An aspartate on a short strand stands out at this site on the SIS domain of Shigella flexneri arabinose 5-phosphate isomerase GutQ, offering a negative charge and backbone hydrogen-bonding groups beside a helix rich in methionine and alanine. All structures and binding effects described here were predicted by a model, and experiments might show otherwise.

Target sequence: AANIILHCEGKVVVSGIGKSGHIGKKIAATLASTGTPAFFVHPAEALHGDLGMIESRDVMLFISYSGGAKELDLIIPRLEDKSIALLAMTGKPTSPLGLAAKAVLDISVEREACPMHLAPTSSTVNTLMMGDALAMAVMQARGF

Starting minibinder: PSELEVDLMFYRKGIMLAMKQGPPTAEMILKMFLRNARMDSRSSNPQIRRAGRQAVRELEAALREVRRRAA

The 71-residue binder met the site with two helices. Residues numbered above 71 belong to the target, and lower numbers to the binder unless stated. Each mutant was compared with the parent sequence, the best design at that point.

## Positions 9 and 32

The first mutant swapped methionine 9 to aspartate and methionine 32 to serine. Met9 had rested against Ala137, Gln140 and Ala141, and Met32 against Ile107, Asn126 and Met130. Predicted affinity was far lower. Asp9 scarcely reached the target, while Ser32 hydrogen-bonded to Asn126 and the Asp106 backbone. A carboxylate probably suited the alanine-rich surface badly, though the two effects could not be separated.

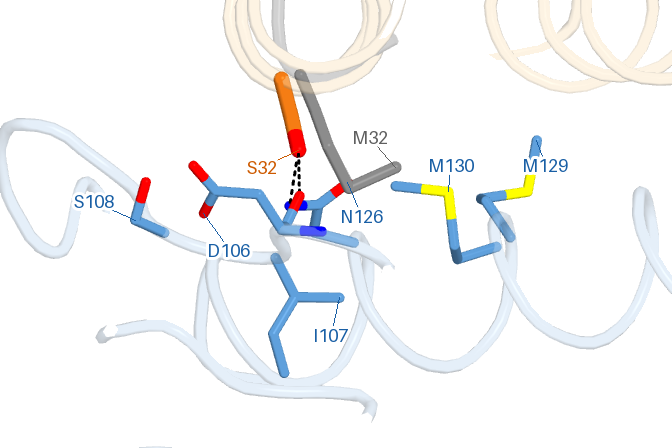
Methionine 32 to serine, with the old side chain gray, the new one orange and target residues, including Asp106, Asn126 and Met130, blue. Each close-up shows one of several predicted models, with close polar atoms joined by dashes; a bond that most other predictions lack is treated as absent in the text.

## Positions 32, 36 and 39

Methionine 32 to serine recurred with asparagine 36 to histidine and methionine 39 to alanine. Asn36 had bonded to the backbone of Asp106, a residue Met39 only grazed. This was a poorer predicted binder. Ser32 bonded to Asn126, His36 moved to Leu105 and the Val104 backbone, and Ala39 made no lasting contact. Losing the Asp106 bond may have contributed.

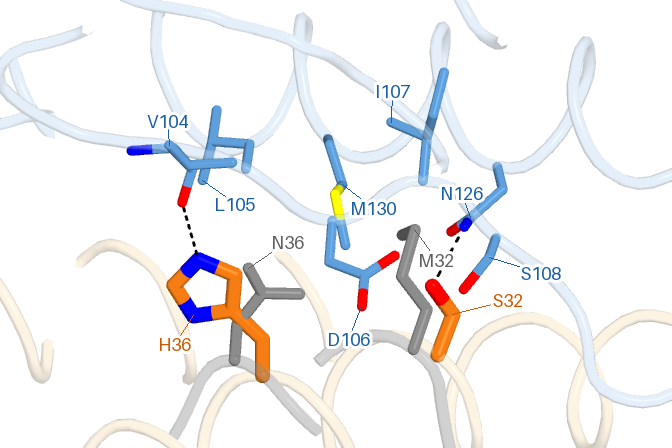
Methionine 32 to serine and asparagine 36 to histidine, beside Val104, Asp106 and Asn126.

## Positions 3, 9 and 10

The first helix received glutamate 3 to histidine, methionine 9 to asparagine and phenylalanine 10 to leucine. Glu3 had touched target Asn3, Met9 the Ala137 patch, and Phe10 the target's Ala2, Leu105, Met130, Ala133 and Leu134. The mutant was a much poorer predicted binder. It could not be placed reliably on the target, perhaps because two neighbouring hydrophobic anchors had been weakened together.

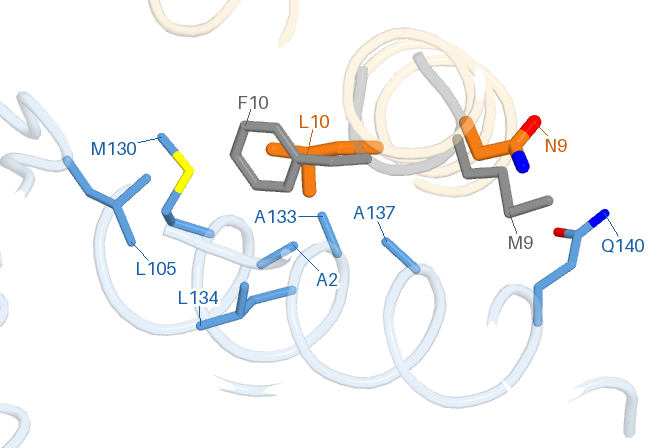
Phenylalanine 10 to leucine and methionine 9 to asparagine, with Met130, Leu134 and Ala137.

## Positions 7 and 13

Aspartate 7 to phenylalanine was paired with lysine 13 to alanine. Asp7 had brushed target Asn3, whereas Lys13 had lain across Ala133, Met136 and Ala137 and bonded to Gln140. Predicted affinity was slightly higher, and this mutant became the parent sequence. Phe7 leaned on target Asn3, and Ala13 still met Ala133 and Met136. The Gln140 bond thus appeared dispensable, although either swap could have supplied the gain.

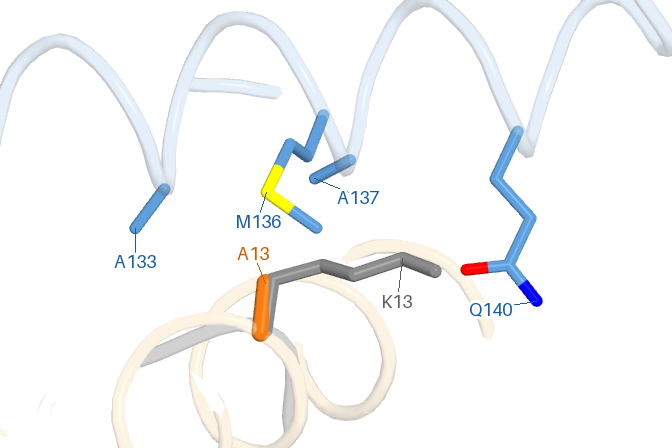
Lysine 13 to alanine, facing Ala133, Met136 and Gln140.

## Positions 4 and 22

Leucine 4 to arginine and glycine 22 to proline altered a helix residue and a loop residue, neither in steady contact with the target. Predicted affinity was essentially unchanged, and the parent sequence stayed. Both new residues also remained off the interface, which probably explains the indifference.

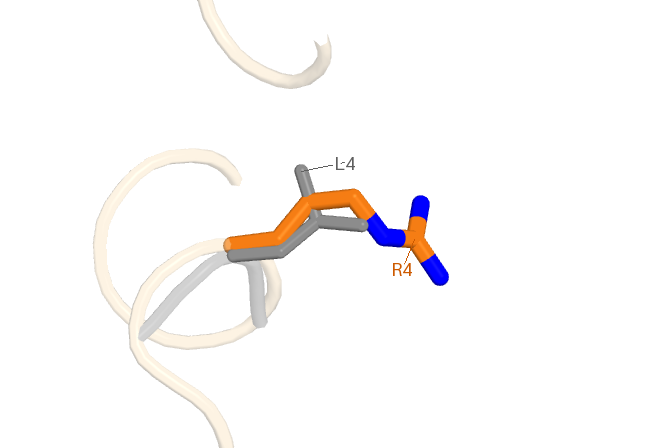
Leucine 4 to arginine, with no target residue near enough to draw.

## Positions 9, 16 and 32

This mutant combined methionine 9 to asparagine, methionine 16 to phenylalanine and methionine 32 to serine. These methionines had covered the Ala137 patch, Met136 and the Ile107 region, respectively. A far poorer predicted binder resulted. Asn9 retained only Ala137, Phe16 hardly met Met136, and Ser32 bonded to Asn126 and the Asp106 backbone. The new hydrogen bonds apparently could not offset reduced packing in three places.

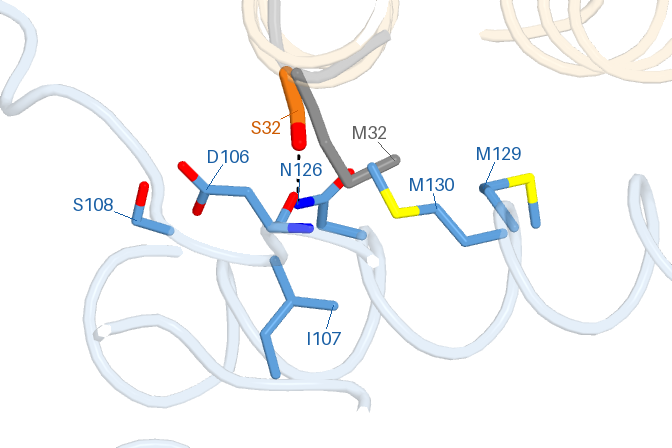
Methionine 32 to serine, among Asp106, Ile107 and Asn126.

## Positions 6, 14 and 35

Valine 6 to histidine came with glycine 14 to isoleucine and arginine 35 to histidine. Val6 had contacted target Ala2 and Asn3, Gly14 had just reached Ala133, and Arg35 had bonded to Ser108 and paired with Glu110. Predicted affinity was much lower, and no dependable binding arrangement emerged. Crowding at position 14 or loss of the arginine's bonds were plausible but unproven causes.

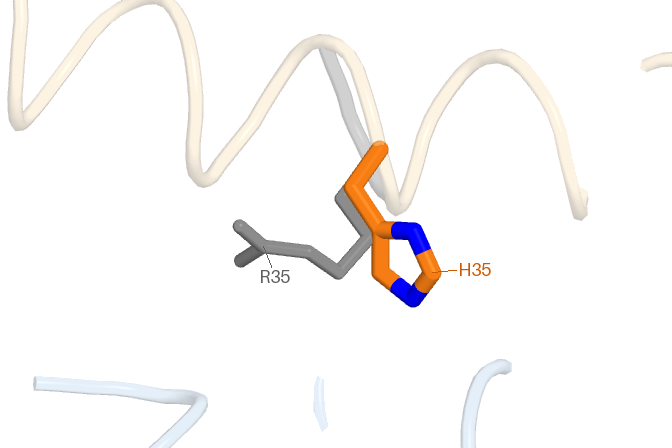
Arginine 35 to histidine, with the old binder overlaid on the new pose and no target residue close enough to draw.

## Positions 9, 16 and 28

The swaps here were methionine 9 to leucine, methionine 16 to leucine and methionine 28 to phenylalanine. Met9 and Met16 had lain on the Ala137 patch and Met136, and Met28 on Ser122, Val125 and Asn126. The combination made a poorer predicted binder. Leu9 preserved its predecessor's contacts, Leu16 largely withdrew, and Phe28 left Val125 while reaching Val109 and Cys114. The salt bridge from Lys31 to Glu110 disappeared, possibly because the ring disturbed that region.

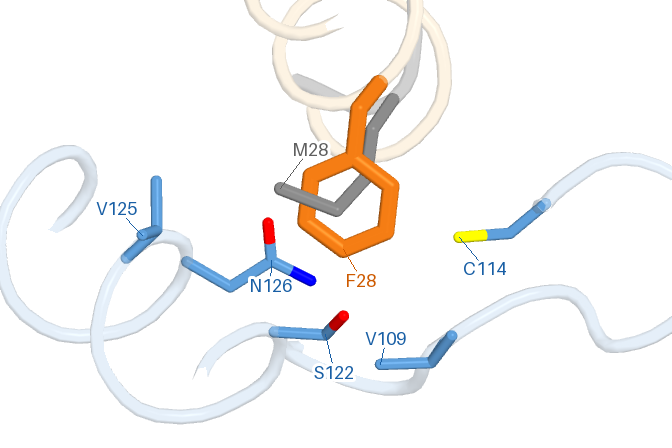
Methionine 28 to phenylalanine, near Val109, Cys114 and Ser122.

## Positions 24 and 36

Proline 24 to phenylalanine accompanied asparagine 36 to methionine. Pro24 had lacked a stable partner, while Asn36 had held the Asp106 backbone. Predicted affinity came out far lower. Phe24 reached Cys114 and Pro115, and Met36 turned to Met130. Methionine's side chain cannot reproduce an amide's hydrogen bonds, so the added packing may have been poor compensation for releasing the strand.

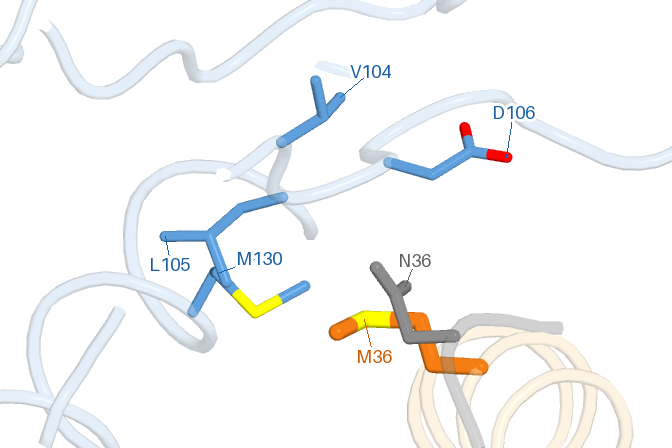
Asparagine 36 to methionine, with Asp106 and Met130.

## Positions 16, 21 and 39

Three charges entered through methionine 16 to arginine, glutamine 21 to glutamate and methionine 39 to arginine. Met16 had rested on Met136, Gln21 had been free of the target, and Met39 had skimmed Val104. The mutant was a slightly better predicted binder and became the parent sequence. Arg39 formed a salt bridge with Asp106 and bonded to the Val104 backbone, while Arg16 and Glu21 only grazed Met136 and Met129, respectively. Leu17 also gained packing against Met129, leaving several possible sources for the gain.

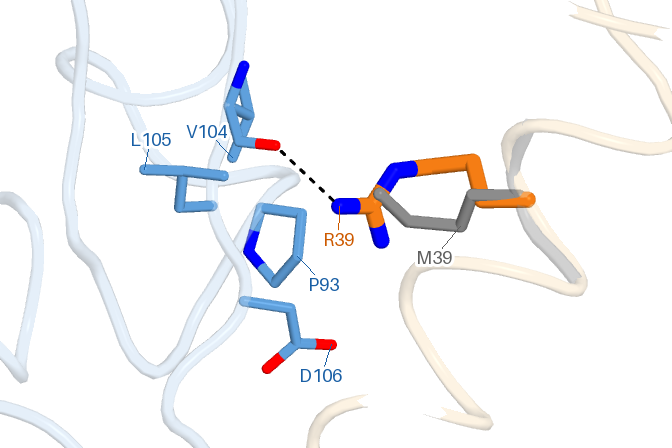
Methionine 39 to arginine, beside Val104 and Asp106.

## Positions 28 and 32

Methionine 28 to isoleucine and methionine 32 to alanine shortened side chains that together had covered Ile107, Ser122, Val125, Asn126 and Met130. Predicted affinity stayed about level, and neither swap was kept. Ile28 retained only Ser122 and Ala32 only Asn126, but Phe10 gained Leu105 and Phe33 gained Met129, perhaps in compensation. The earlier losses with Ser32 therefore probably reflected its polarity or the accompanying swaps more than its size.

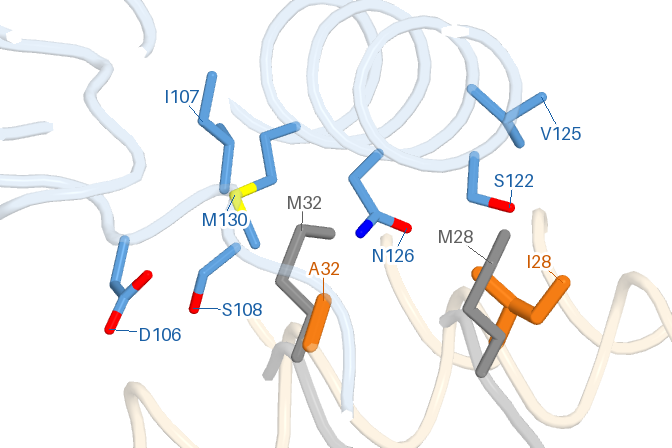
Methionine 32 to alanine and methionine 28 to isoleucine, with Ile107, Ser122 and Asn126.

## Positions 24, 28 and 35

The second helix took proline 24 to leucine, methionine 28 to histidine and arginine 35 to lysine. Pro24 had been unengaged, Met28 had covered the Ser122 patch, and Arg35 had held Ser108 and Glu110. Predicted affinity was lower. Leu24 touched His117 and His28 bonded to Asn126 and the Ser122 backbone, but Lys35 kept only the bond to the Ser108 side chain. Both Lys31 and position 35 lost their salt bridges to Glu110, which may have outweighed the additions.

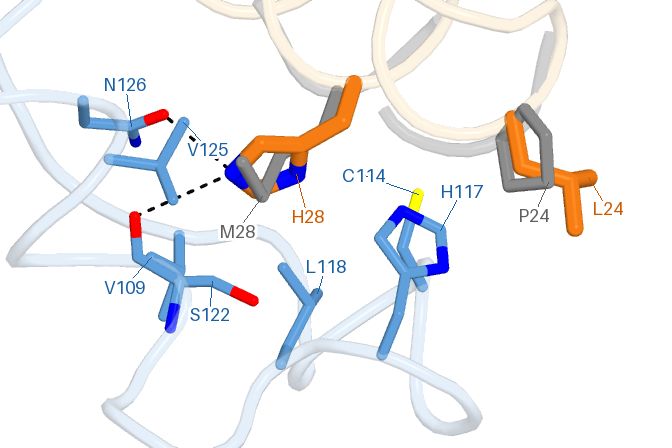
Methionine 28 to histidine and proline 24 to leucine, near His117, Ser122 and Asn126.

## Positions 7 and 39

Phenylalanine 7 to asparagine was combined with arginine 39 to methionine, a reversion. By now Phe7 only brushed target Asn3, whereas Arg39 engaged Val104 and Asp106. This proved a better predicted binder and was adopted as the parent sequence. Asn7 had no consistent contact, and Met39 merely skimmed the strand. The contacts did not explain the gain, but the Arg39 salt bridge was evidently not required.

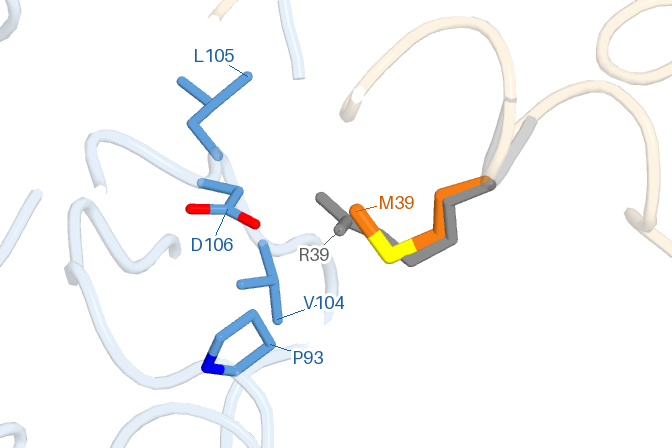
Arginine 39 to methionine, beside Val104 and Asp106.

## Positions 35 and 36

Arginine 35 to threonine and asparagine 36 to histidine replaced neighbours that had bonded to Ser108 and Asp106, respectively. The pair gave a far poorer predicted binder. Thr35 lost steady contact, while His36 kept the Asp106 backbone bond and added Leu105. Threonine was probably too short to reach Ser108, although histidine may have carried its own cost.

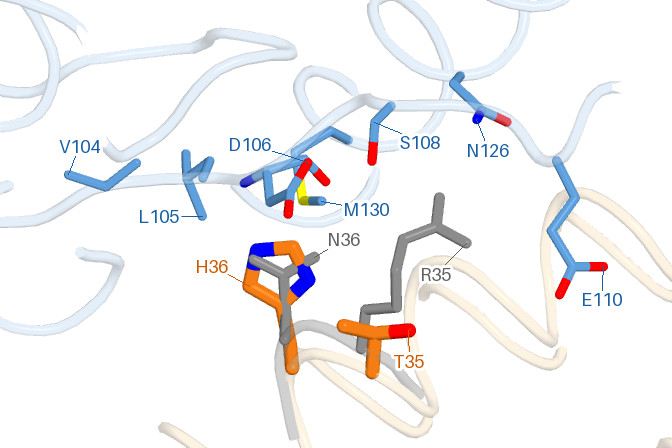
Asparagine 36 to histidine and arginine 35 to threonine, along Leu105, Asp106 and Ser108.

## Positions 19 and 28

Methionine 19 to glutamate was tested with methionine 28 to isoleucine. Met19 had made no regular contact, and Met28 had lain against Ser122, Val125 and Asn126. There was little change in predicted affinity, so the parent sequence was retained. Glu19 stayed off the interface, Ile28 shifted to Ala119, and Pro24 picked up Leu118, suggesting that this region accepted alternative aliphatic packing.

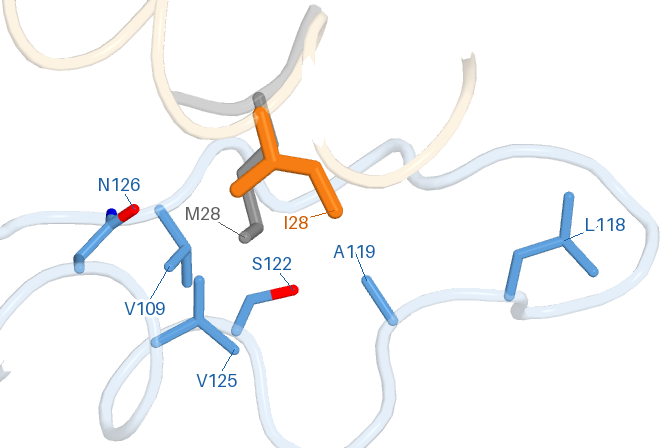
Methionine 28 to isoleucine, with Leu118, Ala119 and Ser122.

## The resulting design and its interface

The best design arose from the swaps at positions 7 and 39 and was a far better predicted binder than the start. Overall, it carried aspartate 7 to asparagine, lysine 13 to alanine, methionine 16 to arginine and glutamine 21 to glutamate.

Final sequence: PSELEVNLMFYRAGIRLAMKEGPPTAEMILKMFLRNARMDSRSSNPQIRRAGRQAVRELEAALREVRRRAA

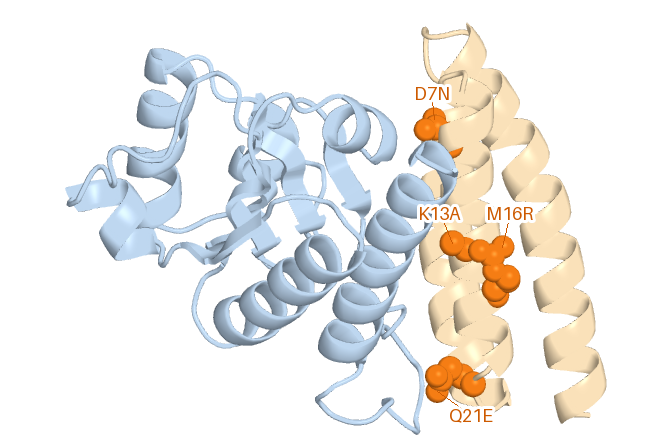
The final complex, with the target pale blue, the binder pale orange and side chains that differ from the start as orange spheres.

The predictions favored a hydrophobic face against the target helix running from Ser122 to Ala141, built from Met9, Phe10, Leu17, Ile29 and Phe33, although the last three were never varied. Alanine sufficed at position 13. Position 28 accepted methionine or isoleucine, and position 32 methionine or, alongside Ile28, alanine. At the adjacent strand and loop, the predictions favored specific polar side chains: Asn36 for the Asp106 backbone, Arg35 for Ser108, and the unvaried Lys31 opposite Glu110.

Predicted affinity was lower in every mutant with a polar residue at position 9, a ring at 28, serine at 32, or a replacement for Arg35 or Asn36. These were the changes to avoid, with the caution that none was tested alone. The modelled gains came from adjusting residues around the main contacts while keeping both the hydrophobic face and the hydrogen bonds to Asp106 and Ser108.